# Mutating a minibinder against a YgiT-type zinc finger protein

A valine at the head of a helix marks this site on a YgiT-type zinc finger protein from Paenibacillus thiaminolyticus. A lysine and several glutamates follow it along the helix, and nearby strands and loops complete the surface. The 75-residue binder faced this site with two helices and an N-terminal loop. All structures here were computed, and every change in binding is a prediction rather than a measurement.

Target sequence: MGRKPGRPESDNPKSCIIPETRVTREEYWMIQFKAALFTGGNVAEFIRRAANNYVGDFKLMACAECNSDMTMSPQDESYHMSVSGKQLQVKVHGVPTYVCSHCEEQIVDVKLSAKIEEYIEEEVLYRLNGHDTIPTDIYFNQLIGQQI

Starting binder: NRFTLPEALENLLDQLADMAEDFPYFVREAREGEAAGDERAEGRARRALGMLEDQMAVLRRLIERTIEEMIAEAQ

Here is the predicted structure of the unmutated complex.
Amino acid sequence: MGRKPGRPESDNPKSCIIPETRVTREEYWMIQFKAALFTGGNVAEFIRRAANNYVGDFKLMACAECNSDMTMSPQDESYHMSVSGKQLQVKVHGVPTYVCSHCEEQIVDVKLSAKIEEYIEEEVLYRLNGHDTIPTDIYFNQLIGQQI
Amino acid sequence: NRFTLPEALENLLDQLADMAEDFPYFVREAREGEAAGDERAEGRARRALGMLEDQMAVLRRLIERTIEEMIAEAQ
Repeated sequence: MGRKPGRPESDNPKSCIIPETRVTREEYWMIQFKAALFTGGNVAEFIRRAANNYVGDFKLMACAECNSDMTMSPQDESYHMSVSGKQLQVKVHGVPTYVCSHCEEQIVDVKLSAKIEEYIEEEVLYRLNGHDTIPTDIYFNQLIGQQI
Repeated sequence: NRFTLPEALENLLDQLADMAEDFPYFVREAREGEAAGDERAEGRARRALGMLEDQMAVLRRLIERTIEEMIAEAQ
């Protein structure tokens, strides 16, 4: 996320950009018509609403140790970073994690883990720059606005 | 419940393929971070690659065991 100098902030500013996404011709027109129908022709608002309401299925996962089913279960995870030589720890509650039903082995999706790290690093630096309190506890369901 | 050996093999191969698709993404993230001088972004991407490599190595071993068990059952 970037800061916009010289501009007053609203209560919930749109200060970040999602990268440009190529779509097919059919997808382009589907999006245009749905925005016309549901968000008054505001394509950006339609995309934001669609993303915020998206609900997907979890992949089937097998335990690498015993080949039993793995179940998606919320787990607490600790994340560490260093700022100016100081070690900081942030606990993230309810991280979606695959847990073996038999032997309790755990696997977190690497893309999810990397994104959580990125979020924490950016949030900590943002708060330090703004002279705010650094979070010690983060709740994953609040980050995505839904229960997992 | 456990999967049958053919089901287990199919699931493990799908998991490995999914993880292999993530590899180029993190390689690109690491290279872009390095080129930009963004040590935090580069470090995150390299840690993700390490996790991915570890998880893929475990899947490969289990695939090998599953194939060996299937061969043994066919005798």

Each trial mutated the best design so far and was compared with it. Mutations were carried forward only where stated.

## Trial 1: Tyr25Phe and Arg47Ser

Tyr25, in the binder's first helix, lay against target Lys111, while Arg47, in the second, formed salt bridges with target Glu117 and Glu121. Predicted binding after the two mutations was reduced. The variant could not be placed confidently on the target. Losing a positive charge beside the glutamates was a plausible cause, though the missing tyrosine hydroxyl may also have mattered.

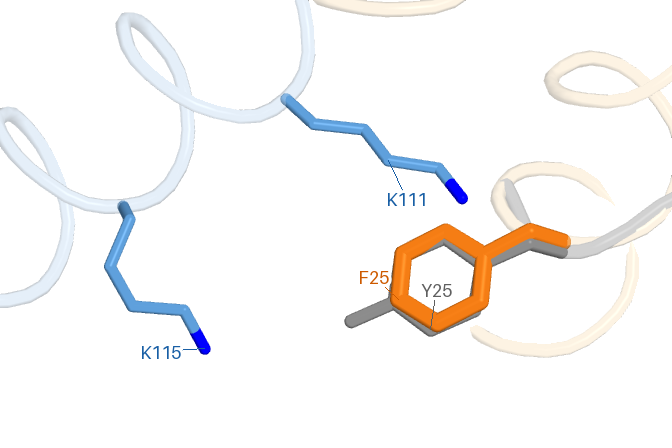
Tyr25Phe near target Lys111 and Lys115, with the old side chain in gray, the new one in orange and target residues in blue. Each close-up shows one of several predicted models, with close polar atoms joined by dashes; the text follows the consensus of the predictions, so the two can differ.

## Trial 2: Arg2Tyr and Arg44Gly

Arg2, in the binder's loop, hydrogen-bonded to the backbone of target Cys66. Arg44, in the second helix, rested on target Glu117, Glu118 and Glu121, forming a salt bridge with the last. The pair left a weaker binder in the model. No reliable pose emerged. Glycine removes the charge and tends to destabilize helices, but its effect was not separated from the tyrosine's.

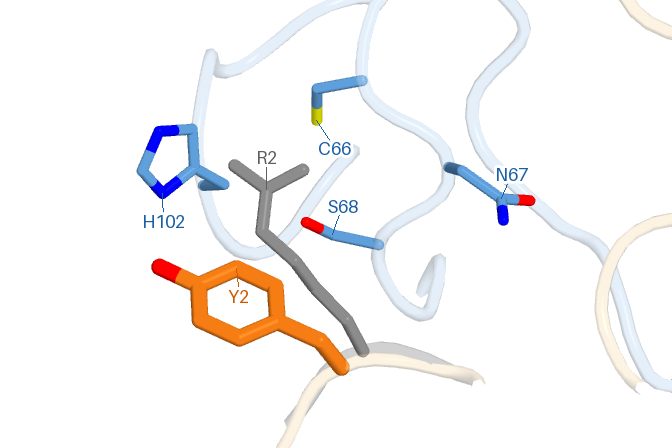
Arg2Tyr, with the variant laid onto the earlier design's pose, near target Cys66, Asn67, Ser68 and His102.

## Trial 3: Ala8Ile and Leu62Ile

Ala8, in the first helix, only grazed target Asn67, and Leu62, in the second, packed against target Ala64. With both isoleucines, engagement was expected to be preserved. Ile8 reached Asn67 and Ile62 stayed on Ala64, but binder Gln15 lost its hydrogen bond to the backbone of target Ala62. The gain and loss may have cancelled.

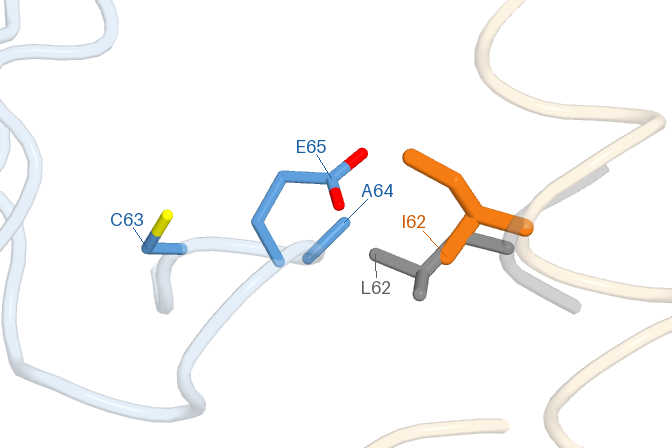
Leu62Ile beside target Cys63, Ala64 and Glu65.

## Trial 4: Arg44Lys

This mutation kept a positive charge where binder Arg44 met target Glu117, Glu118 and Glu121. Computed binding fell, and the pose became uncertain. Charge alone was apparently insufficient. Arginine's broad, flat guanidinium group can offer more hydrogen bonds than lysine's amine, which may suit a cluster of carboxylates.

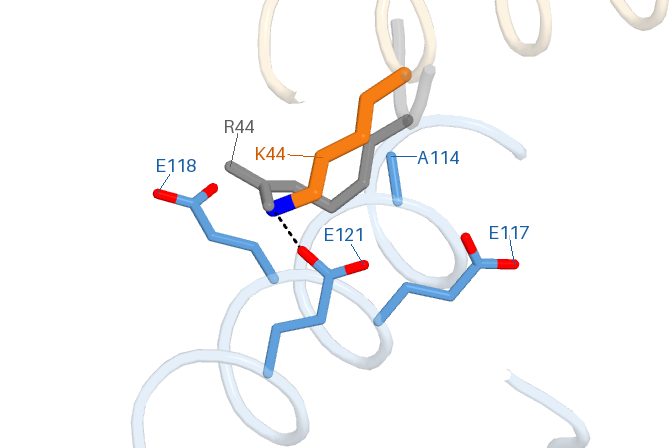
Arg44Lys with target Ala114, Glu117, Glu118 and Glu121.

## Trial 5: Arg2Ile and Met19Arg

Binder Arg2 hydrogen-bonded to the backbone of target Cys66, whereas Met19, in the first helix, had no consistent contact. These mutations made a stronger predicted binder, and both were carried forward.

Ile2 found no steady partner, and Arg19 just brushed target Met61 and Ile107. Binder Phe3 traded target Asp69 for Asn67, and binder Val58 came off target Ala64. These contacts did not explain the gain.

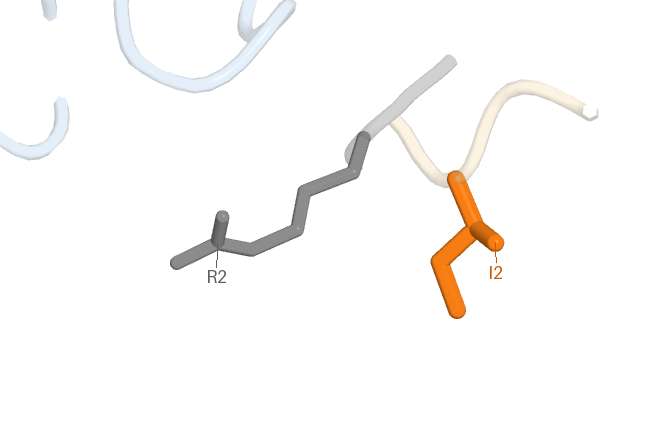
Arg2Ile, with the old binder laid onto the new pose and no target residue close enough to be drawn.

## Trial 6: Ala8Leu

Binder Ala8 still made only glancing contact with target Asn67. With leucine there, engagement was predicted to be enhanced, and the mutation was kept.

Leu8 packed against Asn67. Nearby, binder Ile2 met target Asp69, Phe3 met target Leu60, and Asn11 gained a hydrogen bond to the Leu60 backbone. Leucine probably helped seat this end of the binder. Isoleucine had also reached Asn67 without a net gain, but it is less comfortable in a helix and came with another mutation.

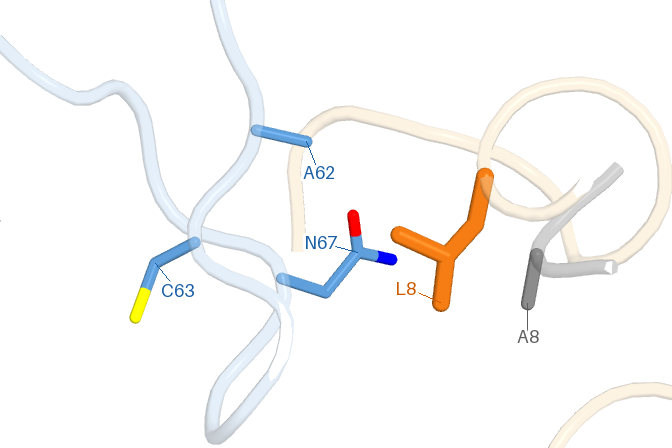
Ala8Leu with target Ala62, Cys63 and Asn67.

## Trial 7: Gln55Leu and Leu62Thr

In the second helix, Gln55 hydrogen-bonded to the backbone of target Val108, and Leu62 rested on target Ala64. Modelled binding after these mutations dropped sharply. No dependable pose remained. Leucine cannot hydrogen-bond through its side chain, and threonine put a polar, branched group at a nonpolar contact, so either could have contributed.

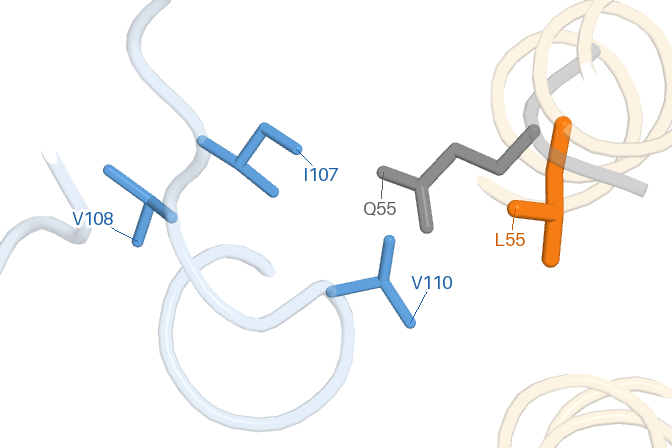
Gln55Leu near target Ile107, Val108 and Val110.

## Trial 8: Gln55Glu

Here an acid of the same length replaced binder Gln55, whose amide bonded to the backbone of target Val108. The result was an about equally good binder by prediction.

Glu55 lost that bond and only skimmed target Val110. Binder Phe3 gained target Met61, Ile2 and Met51 lost contacts with target Asp69 and Val108 respectively, and binder Asp22 came near the like-charged target Asp109. The hydrogen bond thus appeared dispensable.

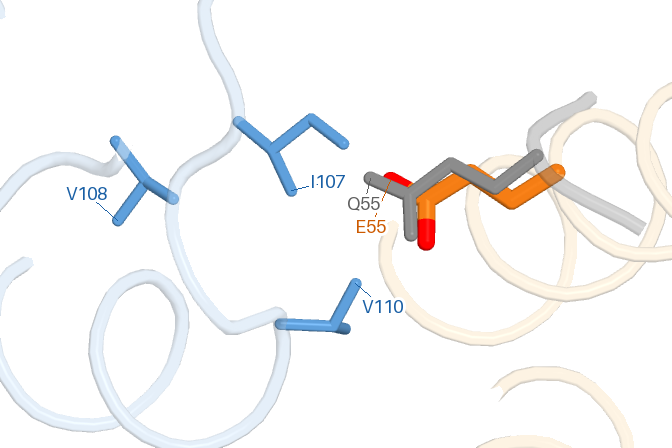
Gln55Glu near target Ile107, Val108 and Val110.

## Trial 9: Gln55Asn

Asparagine kept the amide with which binder Gln55 reached the target's Val108 backbone, on a shorter side chain. Engagement was computed to be impaired. Asn55 scarcely reached target Val110, and binder Met51 came away from Val108. Since glutamate had lost the same contacts at no apparent cost, the shorter reach or asparagine's poorer fit in helices seemed a likelier explanation.

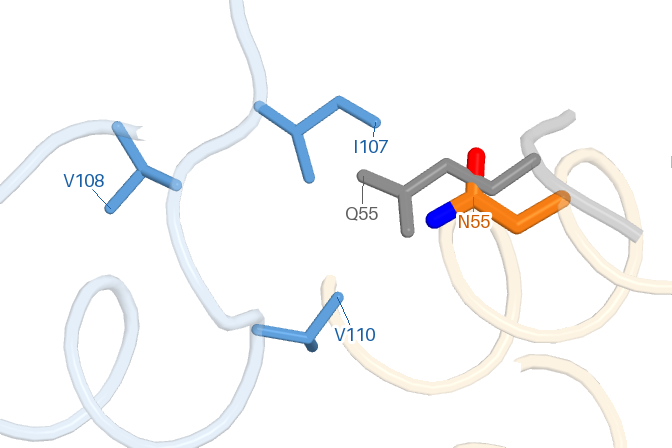
Gln55Asn near target Ile107, Val108 and Val110.

## Trial 10: Leu8Ser and Ala48Val

Binder Leu8 packed on target Asn67, and Ala48, in the second helix, lightly touched target Val110 and Ala114. Predicted binding after the pair declined.

The pose shifted, with Val48 settling against Val110 and Ser8 barely reaching Asn67. Binder Ile2 lost target Asp69, and Phe3 lost target Leu60 and Ala62. This roughly reversed what Leu8 had brought, although the valine could also have displaced the binder.

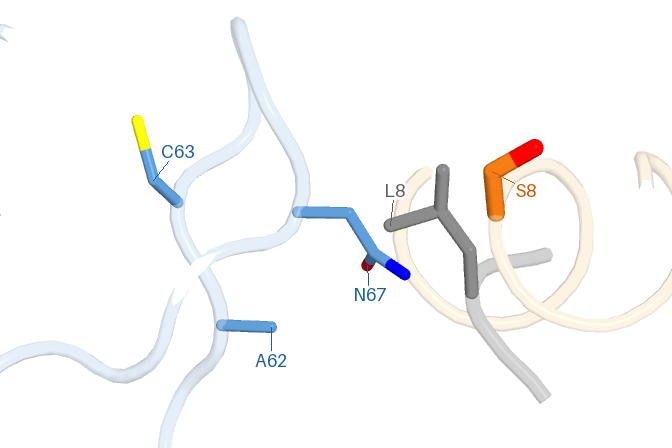
Leu8Ser with target Ala62, Cys63 and Asn67.

## Trial 11: Asn11Phe and Asp22Glu

In the first helix, Asn11 hydrogen-bonded to the backbone of target Leu60 and Ala62 and packed against Met61 and Ala62. Asp22 lay on target Lys111 in a salt bridge. The mutations left a far weaker predicted binder, with no trustworthy pose. A bulky ring cannot replace an amide's bonds to backbone, making Phe11 the more obvious suspect, but the longer acid was never tested alone.

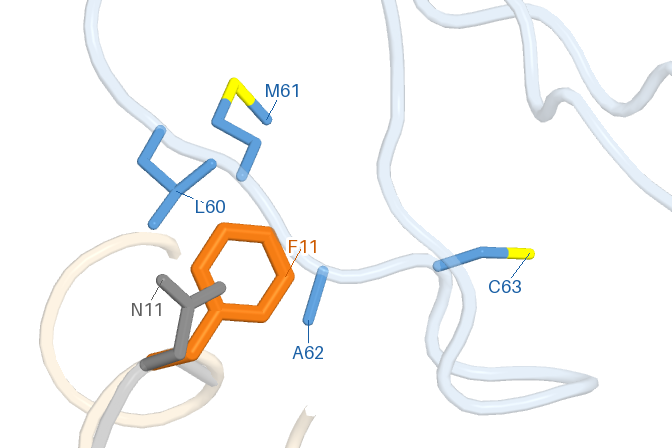
Asn11Phe, with the variant laid onto the earlier design's pose, beside target Leu60, Met61, Ala62 and Cys63.

## Trial 12: Arg40Thr

Arg40, in the second helix, hydrogen-bonded to the backbone of target Ser82 and lay against target Glu121. With threonine, expected engagement was impaired. Thr40 still touched Glu121 but lost the bond to Ser82. It was probably too short to span the target's helix and strand, and it offered the glutamate no countercharge.

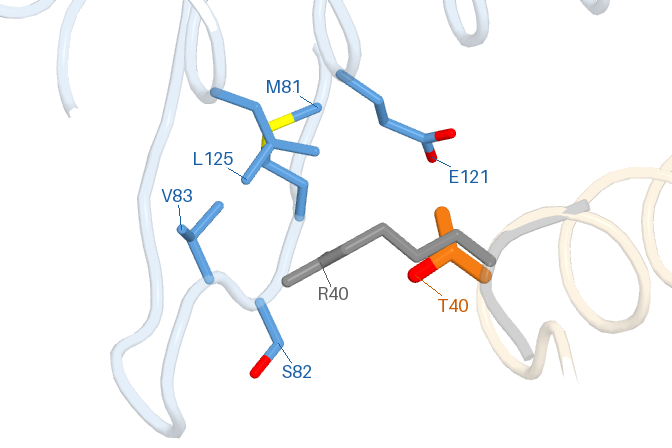
Arg40Thr with target Met81, Ser82, Val83, Glu121 and Leu125.

## Trial 13: Phe3Met and Phe26Arg

Phe3, in the loop, packed on target Leu60, Ala62 and Asn67, and its backbone hydrogen-bonded to Asn67. Phe26, in the first helix, covered target Val110, Lys111 and Ala114. Computed binding after both mutations was greatly reduced. The model found no convincing pose. Both rings were gone, and Arg26 would have put a positive charge against nonpolar surface beside a lysine, so either change could have hurt.

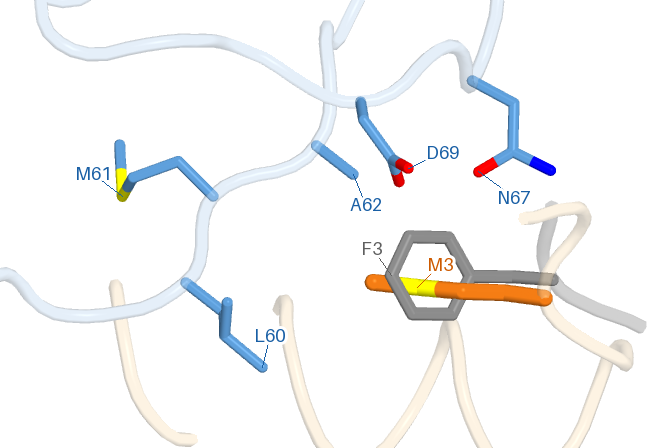
Phe3Met with target Leu60, Met61, Ala62, Asn67 and Asp69.

## Trial 14: Phe26Thr and Gln55Arg

Binder Phe26 covered target Val110, Lys111 and Ala114, while Gln55 bonded to the target's Val108 backbone. This pair made a much weaker binder in the prediction. Its placement was again unresolved. Threonine was probably too small to cover the patch, though the long, charged Arg55 may have been just as disruptive.

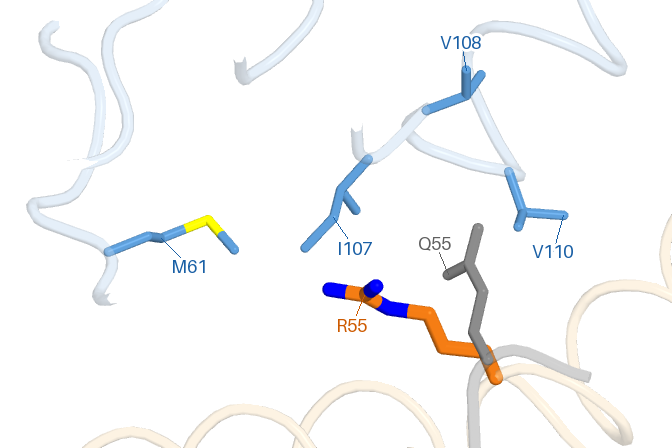
Gln55Arg, with the variant laid onto the earlier design's pose, near target Met61, Ile107, Val108 and Val110.

## Trial 15: Arg40Glu

This mutation reversed the charge of binder Arg40, which reached the target's Ser82 backbone and lay on Glu121. Modelled engagement suffered. Glu40 hydrogen-bonded to the backbone of target Ser84 instead, but pressed on the like-charged Glu121, and binder Met51 lost target Val108. Together with the threonine result, this suggested a preference for a long, positive side chain.

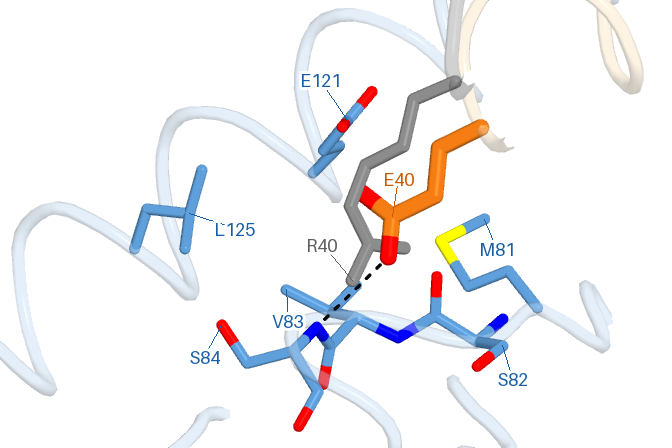
Arg40Glu with target Met81, Ser82, Val83, Ser84, Glu121 and Leu125.

## Trial 16: Val58Ala and Leu62Ala

In the second helix, Val58 no longer had a steady contact, and Leu62 packed against target Ala64. Predicted binding after the two mutations was greatly improved, and both were carried forward.

Binder Ala62 still rested on Ala64, and Ala58 brushed target Ala64 and Glu65. Binder Ile2 gained target Leu60, Phe3 regained target Asp69, and Gln55 regained target Ile107, while Met51 lost target Val108. Smaller, helix-favoring side chains may have let the binder settle closer, though neither mutation was tested alone.

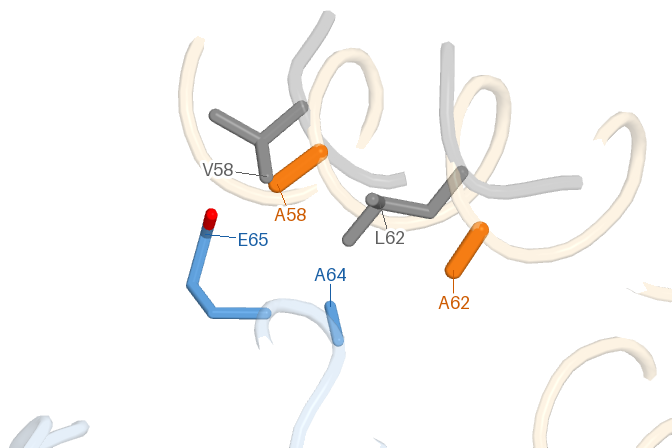
Leu62Ala and Val58Ala facing target Ala64 and Glu65.

## Trial 17: Ala48Ile and Arg61Tyr

Binder Ala48 grazed target Val110 and Ala114, and Arg61, further along the second helix, grazed target Glu65. The mutations left a weaker binder by computation.

Ile48 packed on Val110 and Ala114, while Tyr61 made no lasting contact. Binder Phe3, Asp22 and Arg65 gained contacts, but Met51 lost Val110, and Gln55 lost target Ile107 and Val108. Isoleucine may have crowded out its neighbors, or the charge near Glu65 may have been missed.

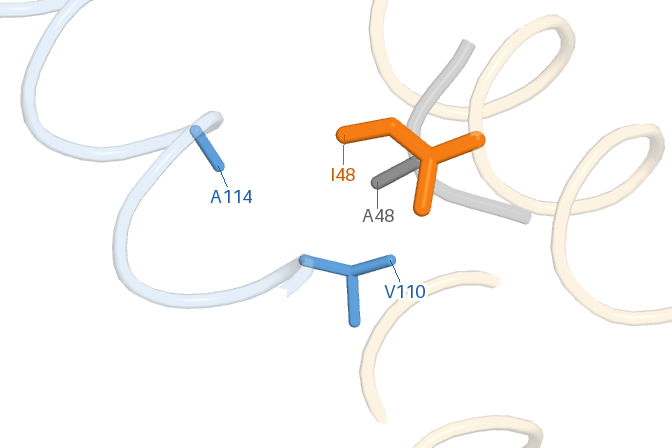
Ala48Ile with target Val110 and Ala114.

## Trial 18: Phe3Tyr

Binder Phe3, now lying on target Leu60, Ala62 and Asp69, received a hydroxyl group. Engagement was predicted to hold about steady. Tyr3 kept Ala62 and Asp69 but lost Leu60, as did binder Ile2, and binder Asn11 stopped packing on Ala62. Retaining an aromatic ring was apparently enough.

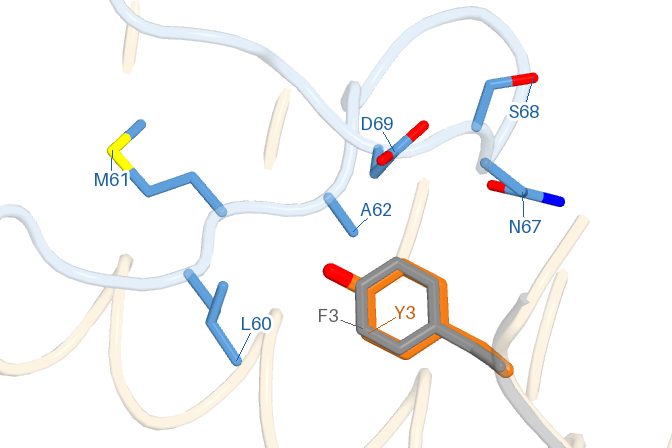
Phe3Tyr with target Leu60, Met61, Ala62, Asn67, Ser68 and Asp69.

## Trial 19: Met51Gln

Met51, in the second helix, packed against target Val110 and Ser113. Modelled binding after the mutation was essentially unchanged. Gln51 kept only Val110, and binder Gln55 lost its bond to the target's Val108 backbone. A polar side chain of similar length seemed able to cover the valine adequately.

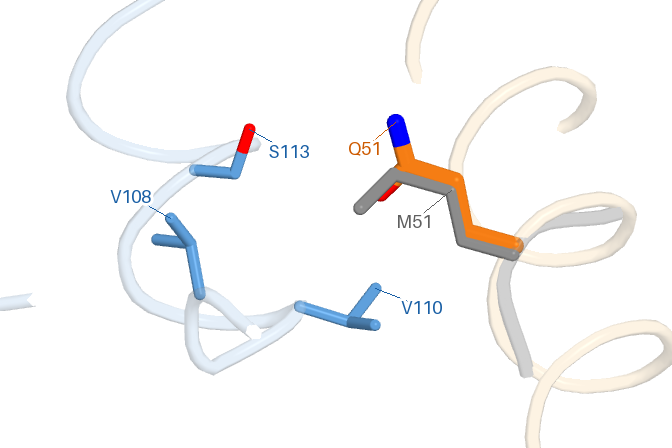
Met51Gln with target Val108, Val110 and Ser113.

## The best design

The best design overall came from trial 16 and carried Arg2Ile, Ala8Leu, Met19Arg, Val58Ala and Leu62Ala. It was predicted to bind far better than the starting design, with a confidently modelled interface.

Final binder: NIFTLPELLENLLDQLADRAEDFPYFVREAREGEAAGDERAEGRARRALGMLEDQMAALRRAIERTIEEMIAEAQ

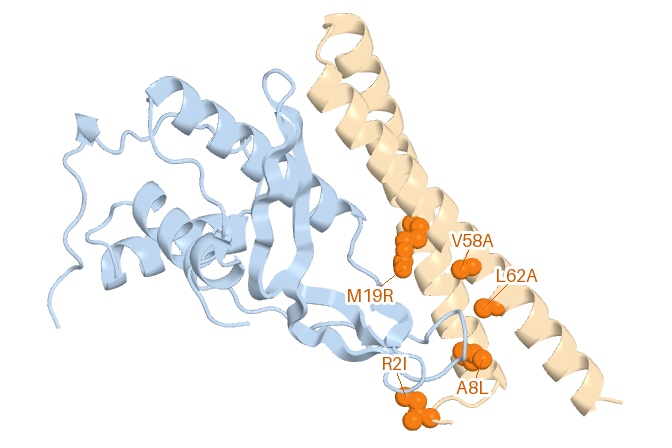
The whole final complex, with the target in pale blue, the binder in pale orange and side chains that differ from the start as orange spheres.

## What the target wants

At the target's acidic helix, the predictions favored arginine at binder positions 40 and 44, near Glu121, and even lysine fell short at 44. Arg47 paired with target Glu117, but was only mutated alongside another residue.

Around target Val110 and Lys111, they favored keeping binder Phe26 as a nonpolar cover, Asp22 as a countercharge and a small residue at 48, all inferred from paired mutations. Position 51 accepted methionine or glutamine, and 55 accepted glutamine or glutamate.

Along the target loop from Lys59 to Asp69, the favored binder had an aromatic ring at 3, leucine at 8 and alanines at 58 and 62. Asn11 and Gln15 bonded to the target's backbone, and Asp18, never mutated, paired with Lys59. Ile2 and Arg19 helped as a pair, for unclear reasons.

The predictions argued against threonine or glutamate at 40 and asparagine at 55. Less directly, they disfavored bulk at 11, branched side chains at 48, and small or charged replacements for Phe26.